The target is a putative enzyme from Pseudomonadota, and the sequence used here may be just one domain of it. The site is a helical stretch and its neighboring loops, addressed by a minibinder of 92 residues.

Target sequence: MSVAIFASIQALPEHRDAVLQALQEMVASSRSEPGNLRYDLFERDGAPGTFDLYERYVDHDAVQAHRQSAHYLDYRQRTAAWLANPPEVKVSLPLDLAP

Starting binder: MSREARARLLAVAERIVEEGMSREEAIEAMAEGIAEMRRELGMSDEMAIFAIYVLLALAYGPNNPFDYPYDLSPATVIEIAERVEELERNAP

On the target, the helical part presents L73, D74, R76 and Q77, then the small side chains of A80 and A81, before giving way to a loop running from L83 to P87. The starting binder lays helix 3 along this surface, from E46 to L58. Its M1 and R6 form hydrogen bonds around the start of the target loop, while its L72 and P74 meet target Q77 and L73. All structures and effects on binding come from computer models, and none has been tested by experiment.

Round 1 makes the binder substitutions S44D, I49E, A57G and N64G. Only A57, in helix 3, touches the target, brushing Q77, A80 and A81. Predicted binding is improved, and all four are carried forward. G57 just grazes target Q77, and the others make no lasting contact. Removing a methyl group may ease the fit between helices, but the contacts do not explain the gain.

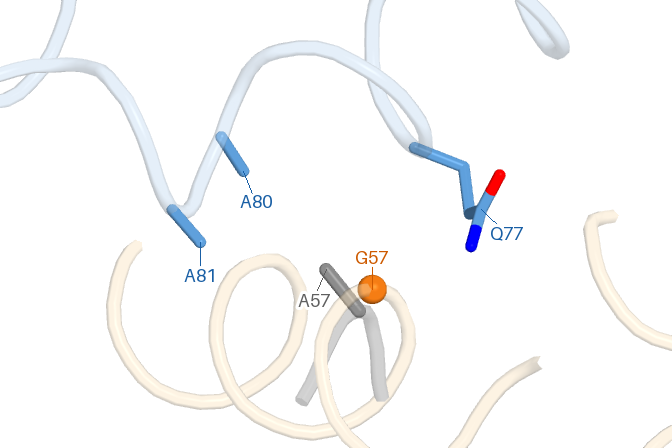
A57G near target Q77, A80 and A81, with the old side chain in gray, the new in orange and target residues in blue. The close-ups each come from a single predicted structure, whose polar contacts are dashed; the text follows the consensus of the predictions, so the two can differ.

Round 2 pairs M1T with V54W. Binder M1 hydrogen bonds to target A84 and N85, and V54 in helix 3 rests on A80 and A81. Predicted binding falls sharply against the best design so far, and the model cannot place the variant reliably. Tryptophan may be too large where the helices approach closely, though M1T could also contribute.

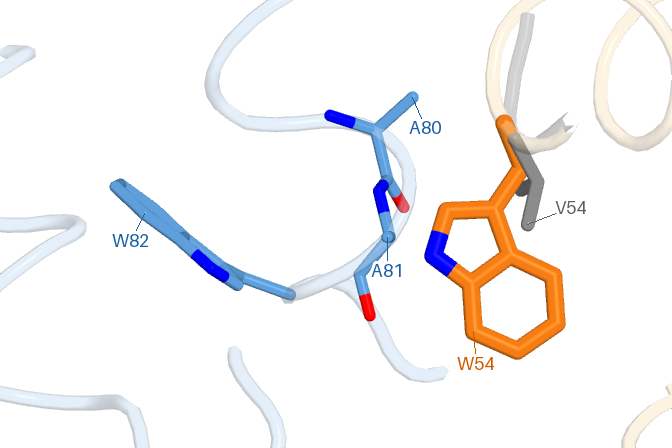
V54W, overlaid on the earlier pose, with target A80, A81 and W82.

Round 3 tries Y53F, D67N and S73I. Y53 in helix 3 lies against target R76, while the two loop residues have no stable contact. Predicted binding is essentially unchanged, and the substitutions are not kept. F53 touches target R76 and Q77, and I73 reaches Q77 as binder L72 leaves it. The ring at position 53 seems able to serve without its hydroxyl.

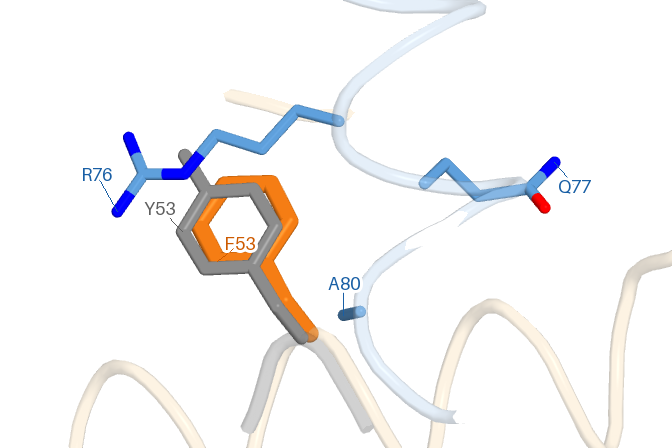
Y53F with target R76, Q77 and A80.

Round 4 combines M1T with R6A. Alongside the M1 hydrogen bonds, R6 reaches from helix 1 to touch target L12 and bond to the backbone of A81 and L83. The result is a large reduction in predicted binding, with no dependable placement. Arginine is well suited to the carbonyl oxygens exposed at a helix end, and alanine cannot bond to them with its side chain. That is a plausible cause, although M1T is again present.

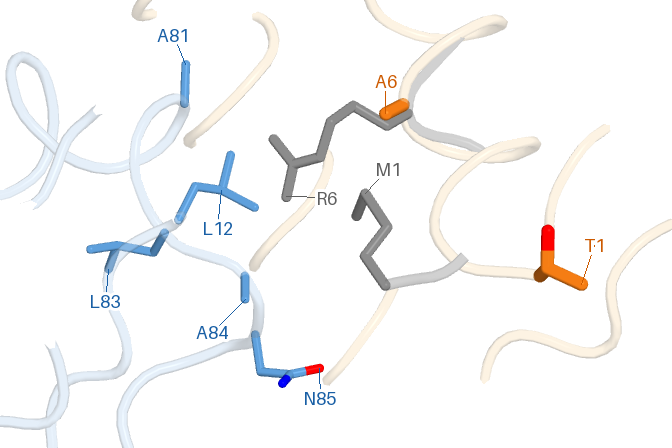
R6A and M1T, overlaid on the earlier pose, with target L12, A81, L83, A84 and N85.

Round 5 changes helix 3 with F50H, L56A and Y60F. F50 nestles against target L83, N85 and P86, L56 skims Q77, and Y60 leans on Q77. Predicted binding is strongly reduced, and the binding position becomes uncertain. Histidine is smaller and more polar than phenylalanine, so it may suit the leucine and proline surface less well.

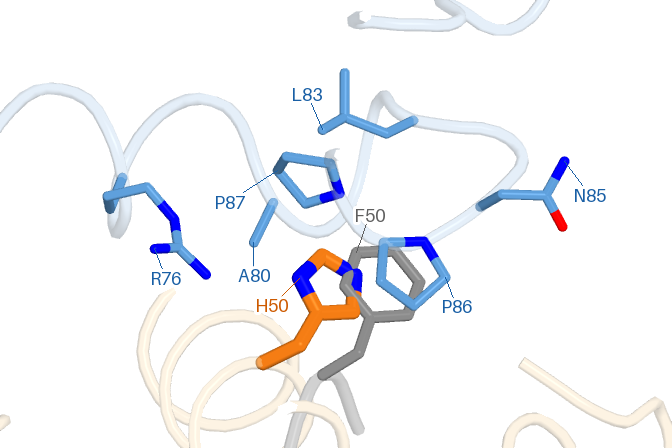
F50H with target R76, A80, L83, N85, P86 and P87.

Round 6 introduces R6H and F50R, at the residue that bonds to the backbone of target A81 and L83 and the one that covers L83, N85 and P86. Predicted binding drops steeply, leaving no trustworthy pose. Histidine probably lacks the reach of R6, and arginine at 50 would bring a charge onto a largely nonpolar patch.

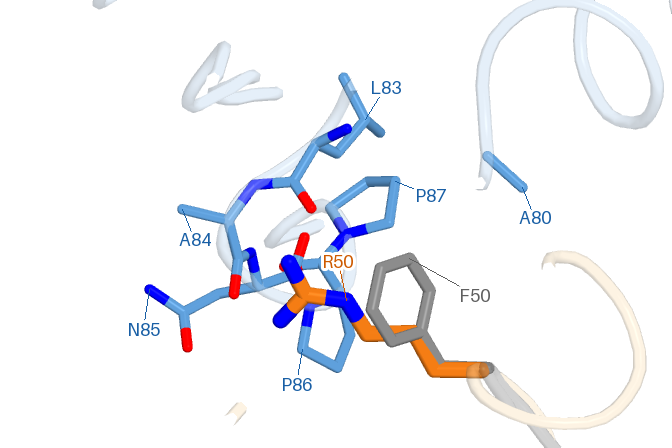
F50R, overlaid on the earlier pose, with target A80 and L83 through P87.

Round 7 brings R6Y, Y53L, V54D and L72I. The old residues contact target L12, A81 and L83 (R6), R76 (Y53), A80 and A81 (V54), and Q77 (L72). This variant shows much reduced predicted binding and cannot be positioned with confidence. Burying aspartate against two alanines is likely to be costly, as is losing the arginine, but the causes cannot be separated.

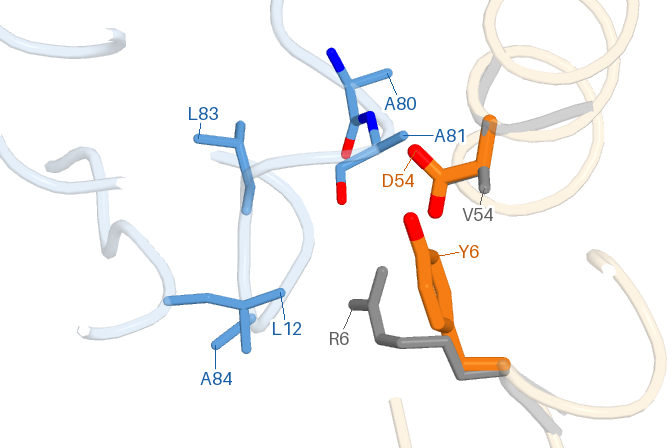
R6Y and V54D, overlaid on the earlier pose, with target L12, A80, A81, L83 and A84.

Round 8 tests E46D and L72I. E46, early in helix 3, touches target P86, and the loop residue L72 touches Q77. Predicted binding stays about the same, so the best design so far stands. The shorter D46 loses P86, while I72 contacts target L73 as well as Q77. Either both changes matter little or they offset each other. L72I now looks an unlikely culprit in round 7.

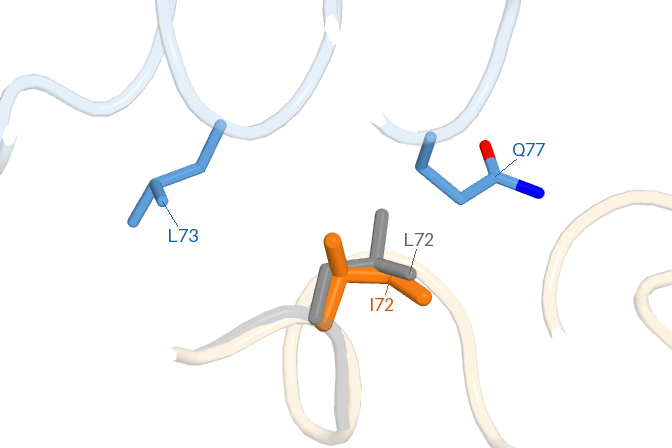
L72I with target L73 and Q77.

Round 9 applies M1E and R6Q to the residues that hydrogen bond to target A84 and N85, and to A81 and L83. Predicted binding is greatly reduced. E1 makes no lasting contact, Q6 only brushes target A81, and the binder shifts. It gains contacts with target P87, L73 and Q68, but its E46 and M47 leave P86 and its V54 leaves A81. The lost hydrogen bonds probably help hold helix 3 in register.

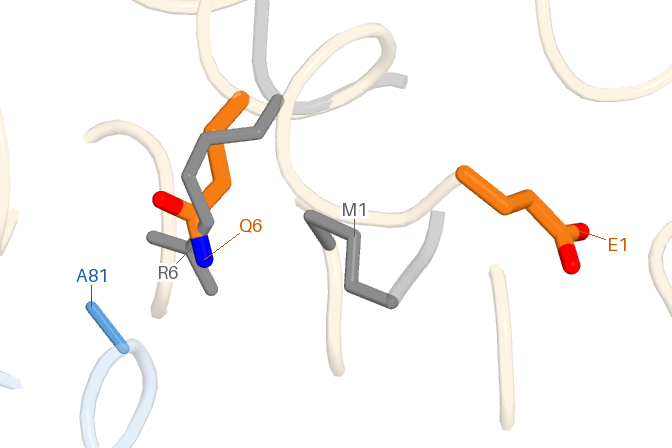
R6Q and M1E near target A81, with the old binder overlaid on the new pose.

Round 10 makes V54A and L58I in helix 3, where V54 covers target A80 and A81 and L58 meets A81. A large loss of predicted binding follows, with no reliable pose. Alanine may leave a gap, and the branched isoleucine may fit awkwardly. Together with the tryptophan and aspartate variants, this suggests that position 54 prefers a medium nonpolar side chain.

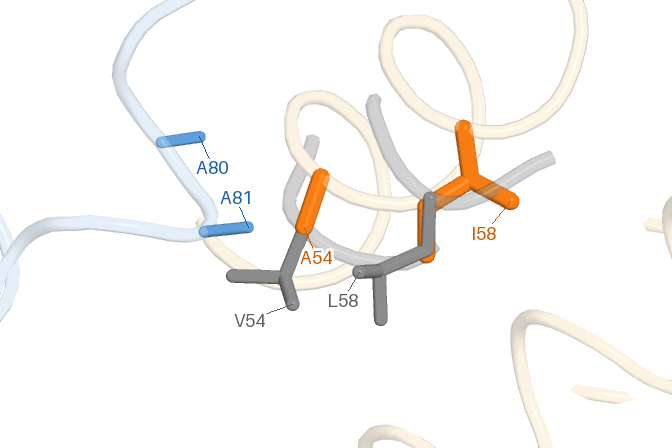
V54A and L58I with target A80 and A81.

Round 11 combines R6H, E46L, L58I and Y68I. R6 bonds to the backbone of target A81 and L83, E46 touches P86, L58 touches A81, and the loop residue Y68 hydrogen bonds to D74. Predicted binding is again far lower, and the placement is doubtful. Isoleucine cannot replace tyrosine's hydrogen bond, and R6H and L58I have each appeared in an earlier setback, so several causes are possible.

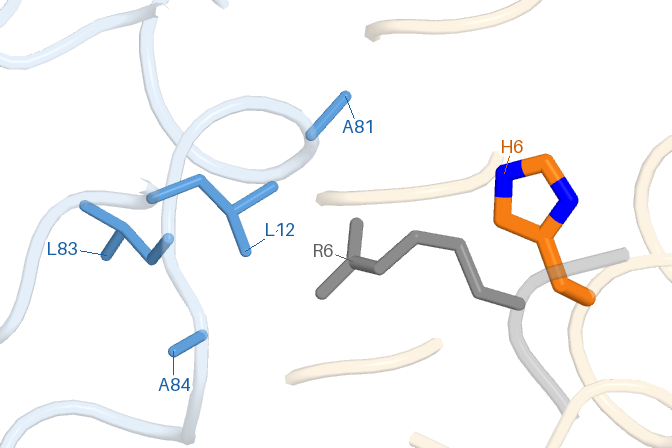
R6H with target L12, A81, L83 and A84.

Round 12 tries L58P, S73I and I78L. L58 rests on target A81, while S73 in the loop and I78 in helix 4 have no stable contact. Predicted binding is greatly improved, making this the best design so far. P58 gives up its contact, L78 makes none, and I73 settles against target L73 and Q77, which binder L72 no longer touches. Elsewhere, R6 gains a bond to the backbone of target A84, Y53 reaches Q77, and Y70 bonds to D74. S73I brought no gain in round 3's combination, so it may not act alone. Proline might reshape this part of helix 3 and let its neighbors seat better.

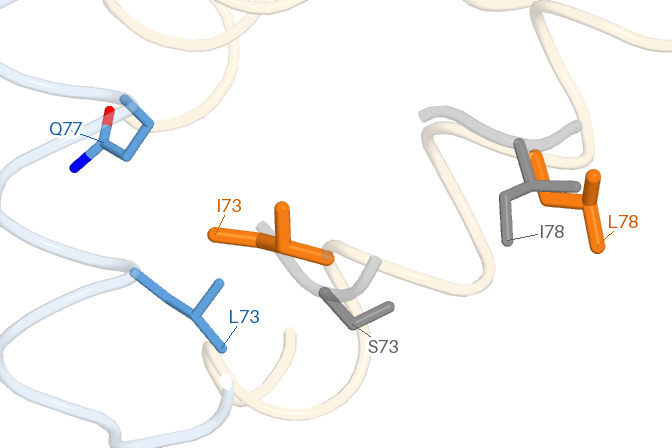
S73I and I78L with target L73 and Q77.

Round 13 makes M1Q and F50L in this updated design. M1 still bonds to target A84 and N85, and F50 now spans A80, L83, N85, P86 and P87. Predicted binding is heavily reduced, and no convincing pose emerges. Leucine keeps the nonpolar character but may lack the breadth of the ring, though M1Q clouds that reading.

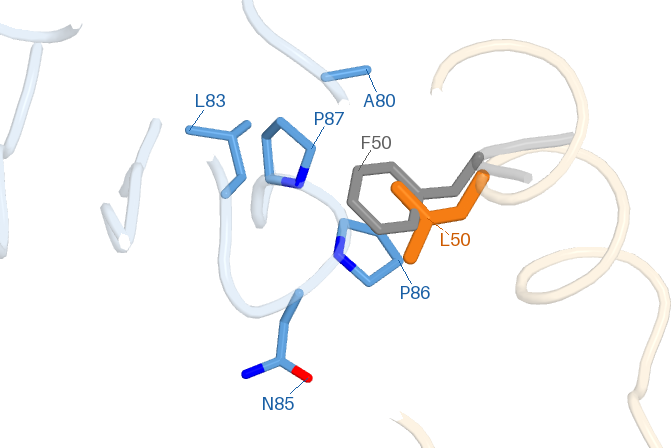
F50L, overlaid on the earlier pose, with target A80, L83, N85, P86 and P87.

Round 14 replaces three aromatic residues through F50I, Y60T and Y70L. F50 fills the patch around target P86, Y60 contacts Q77, and Y70 both touches and hydrogen bonds to D74. Predicted binding declines sharply, and the model is unsure where the binder sits. Smaller side chains probably cover these surfaces less well, and the result again hints that being nonpolar is not enough at position 50.

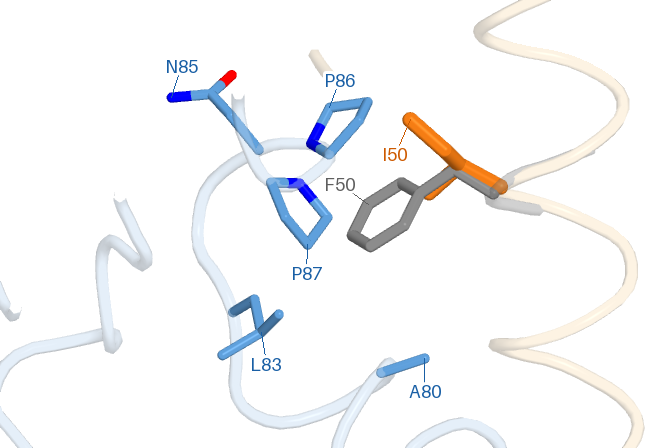
F50I, overlaid on the earlier pose, with target A80, L83, N85, P86 and P87.

Round 15 introduces Y70N, I73L and P74G. Binder Y70 bonds to target D74, I73 lies against target L73 and Q77, and P74 in helix 4 meets target L73. Here predicted binding is much reduced. The new leucine keeps both contacts, but N70 loses D74 and G74 scarcely reaches target L73. A salt bridge between binder E49 and target R76, present in the best design so far, also disappears. Glycine may cost both the nonpolar surface and the rigidity of proline.

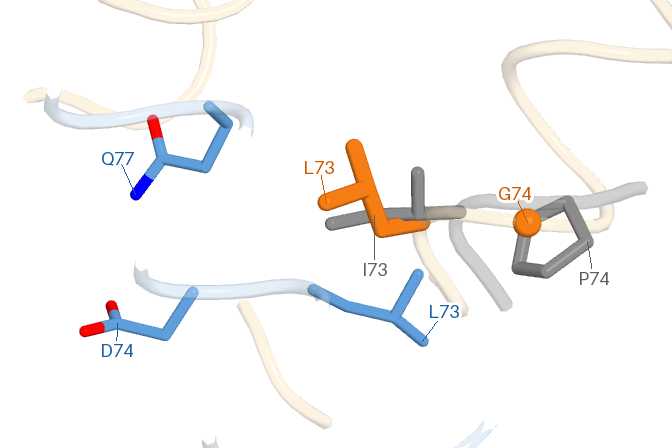
Binder I73L and P74G with target L73, D74 and Q77.

Round 16 pairs Y53I with L56Y in helix 3. Y53 lies along target R76 and Q77, and L56 lightly touches Q77. The pair reduces predicted binding by a wide margin and leaves the pose unresolved. Since phenylalanine was tolerated at 53, a flat ring may be what suits these long side chains. The bulkier Y56 could also crowd its surroundings.

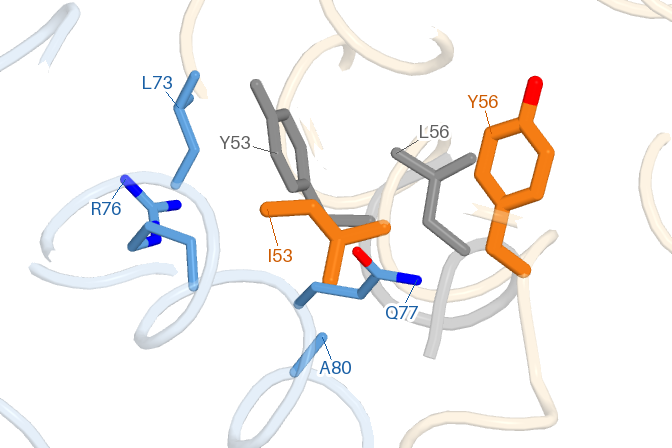
Y53I and L56Y with target L73, R76, Q77 and A80.

Round 17 tests G20K, A48S, E49T and G57A. G20 and A48 have no stable target contact, E49 pairs with target R76, and G57 grazes Q77. Predicted binding is substantially reduced. None of the new residues holds a contact, and the binder shifts, losing the R6 bonds to target A81 and A84 and the Y53 contact with Q77. Restoring the methyl group at 57 or removing the charge at 49 could be responsible, as each undoes part of round 1.

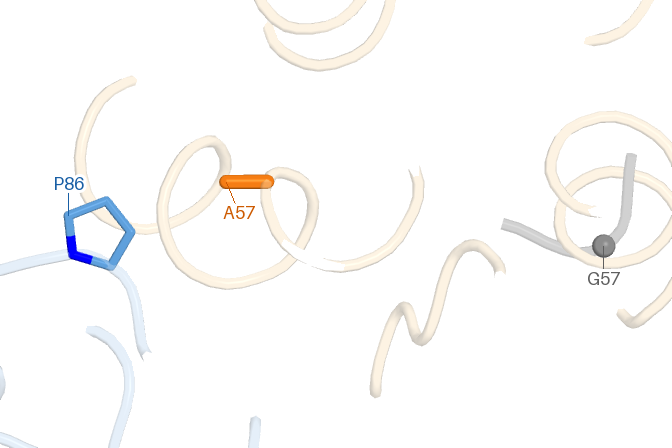
G57A, with the old binder overlaid on the new pose and target P86 drawn.

Round 18 makes Y70E and I73T in the binder loop, where Y70 bonds to target D74 and I73 contacts target L73 and Q77. Predicted binding is improved, and both substitutions join the best design so far. E70 has no lasting contact and T73 only skims target L73. However, binder Y68 now rests against and bonds to D74, and binder L72 meets target L73, so the loop may have found a better arrangement. The gain comes despite losing the E49 salt bridge and the R6 contacts with target L12 and A84. Neither that bridge nor Y70 seems essential, which points more toward P74G in round 15.

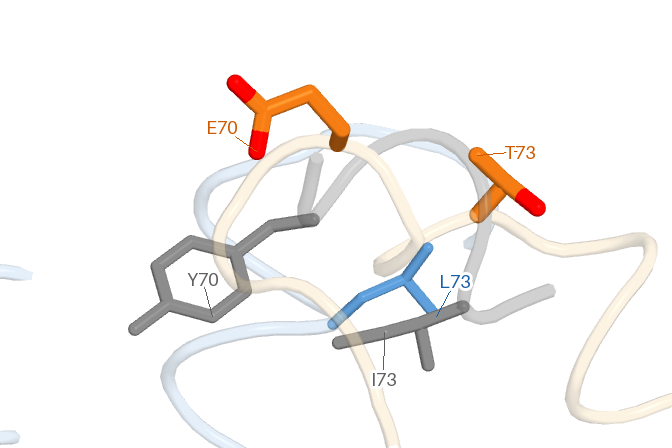
Y70E and I73T near target L73, with the old binder overlaid on the new pose.

Round 19 combines E46N, F50R and Y53W along helix 3. E46 touches target P86, F50 covers the patch from A80 to P87, and Y53 contacts L73, R76 and Q77. Predicted binding is severely reduced, with no credible placement. As in round 6, arginine probably suits the F50 patch poorly, and tryptophan may be oversized at 53.

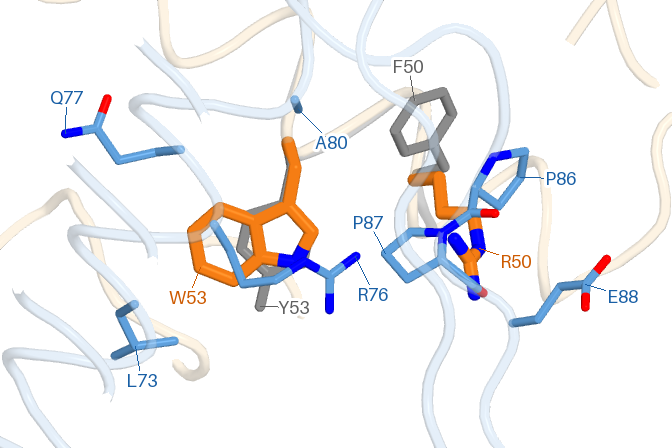
F50R and Y53W, overlaid on the earlier pose, with target L73, R76, Q77, A80, P86, P87 and E88.

The best design overall comes from round 18 and differs from the start by S44D, I49E, A57G, L58P, N64G, Y70E, S73T and I78L. Its predicted binding is greatly improved over the starting binder, and its interface is modeled with confidence.

Final binder: MSREARARLLAVAERIVEEGMSREEAIEAMAEGIAEMRRELGMDDEMAEFAIYVLLGPAYGPNGPFDYPEDLTPATVLEIAERVEELERNAP

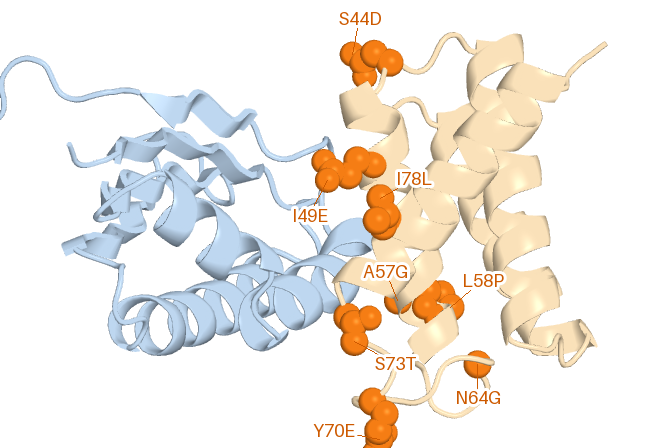
The final complex, with the target in pale blue, the binder in pale orange and side chains that differ from the start as orange spheres.

Because substitutions always came in groups, the preferences at single positions are inferences. Around the target's A81 to N85, the predictions favor keeping binder M1 and R6, with arginine's long side chain bonding to the exposed backbone. In helix 3 they favor phenylalanine at 50 over the leucine and proline patch, flanked by E46 and M47 at target P86. They also favor tyrosine or phenylalanine at 53 along target R76 and Q77, valine at 54 against A80 and A81, and Y60 beside Q77, with G57 and P58 in between.

At the other end of the site, the predictions favor a tyrosine that hydrogen bonds to target D74, finally Y68, and nonpolar residues such as binder L72 and P74 around target L73. They leave the most room for change in the binder loop from 70 to 73. They weigh against replacing R6, putting charged or nonaromatic residues at 50, changing the size or polarity of V54, and trading P74 for glycine.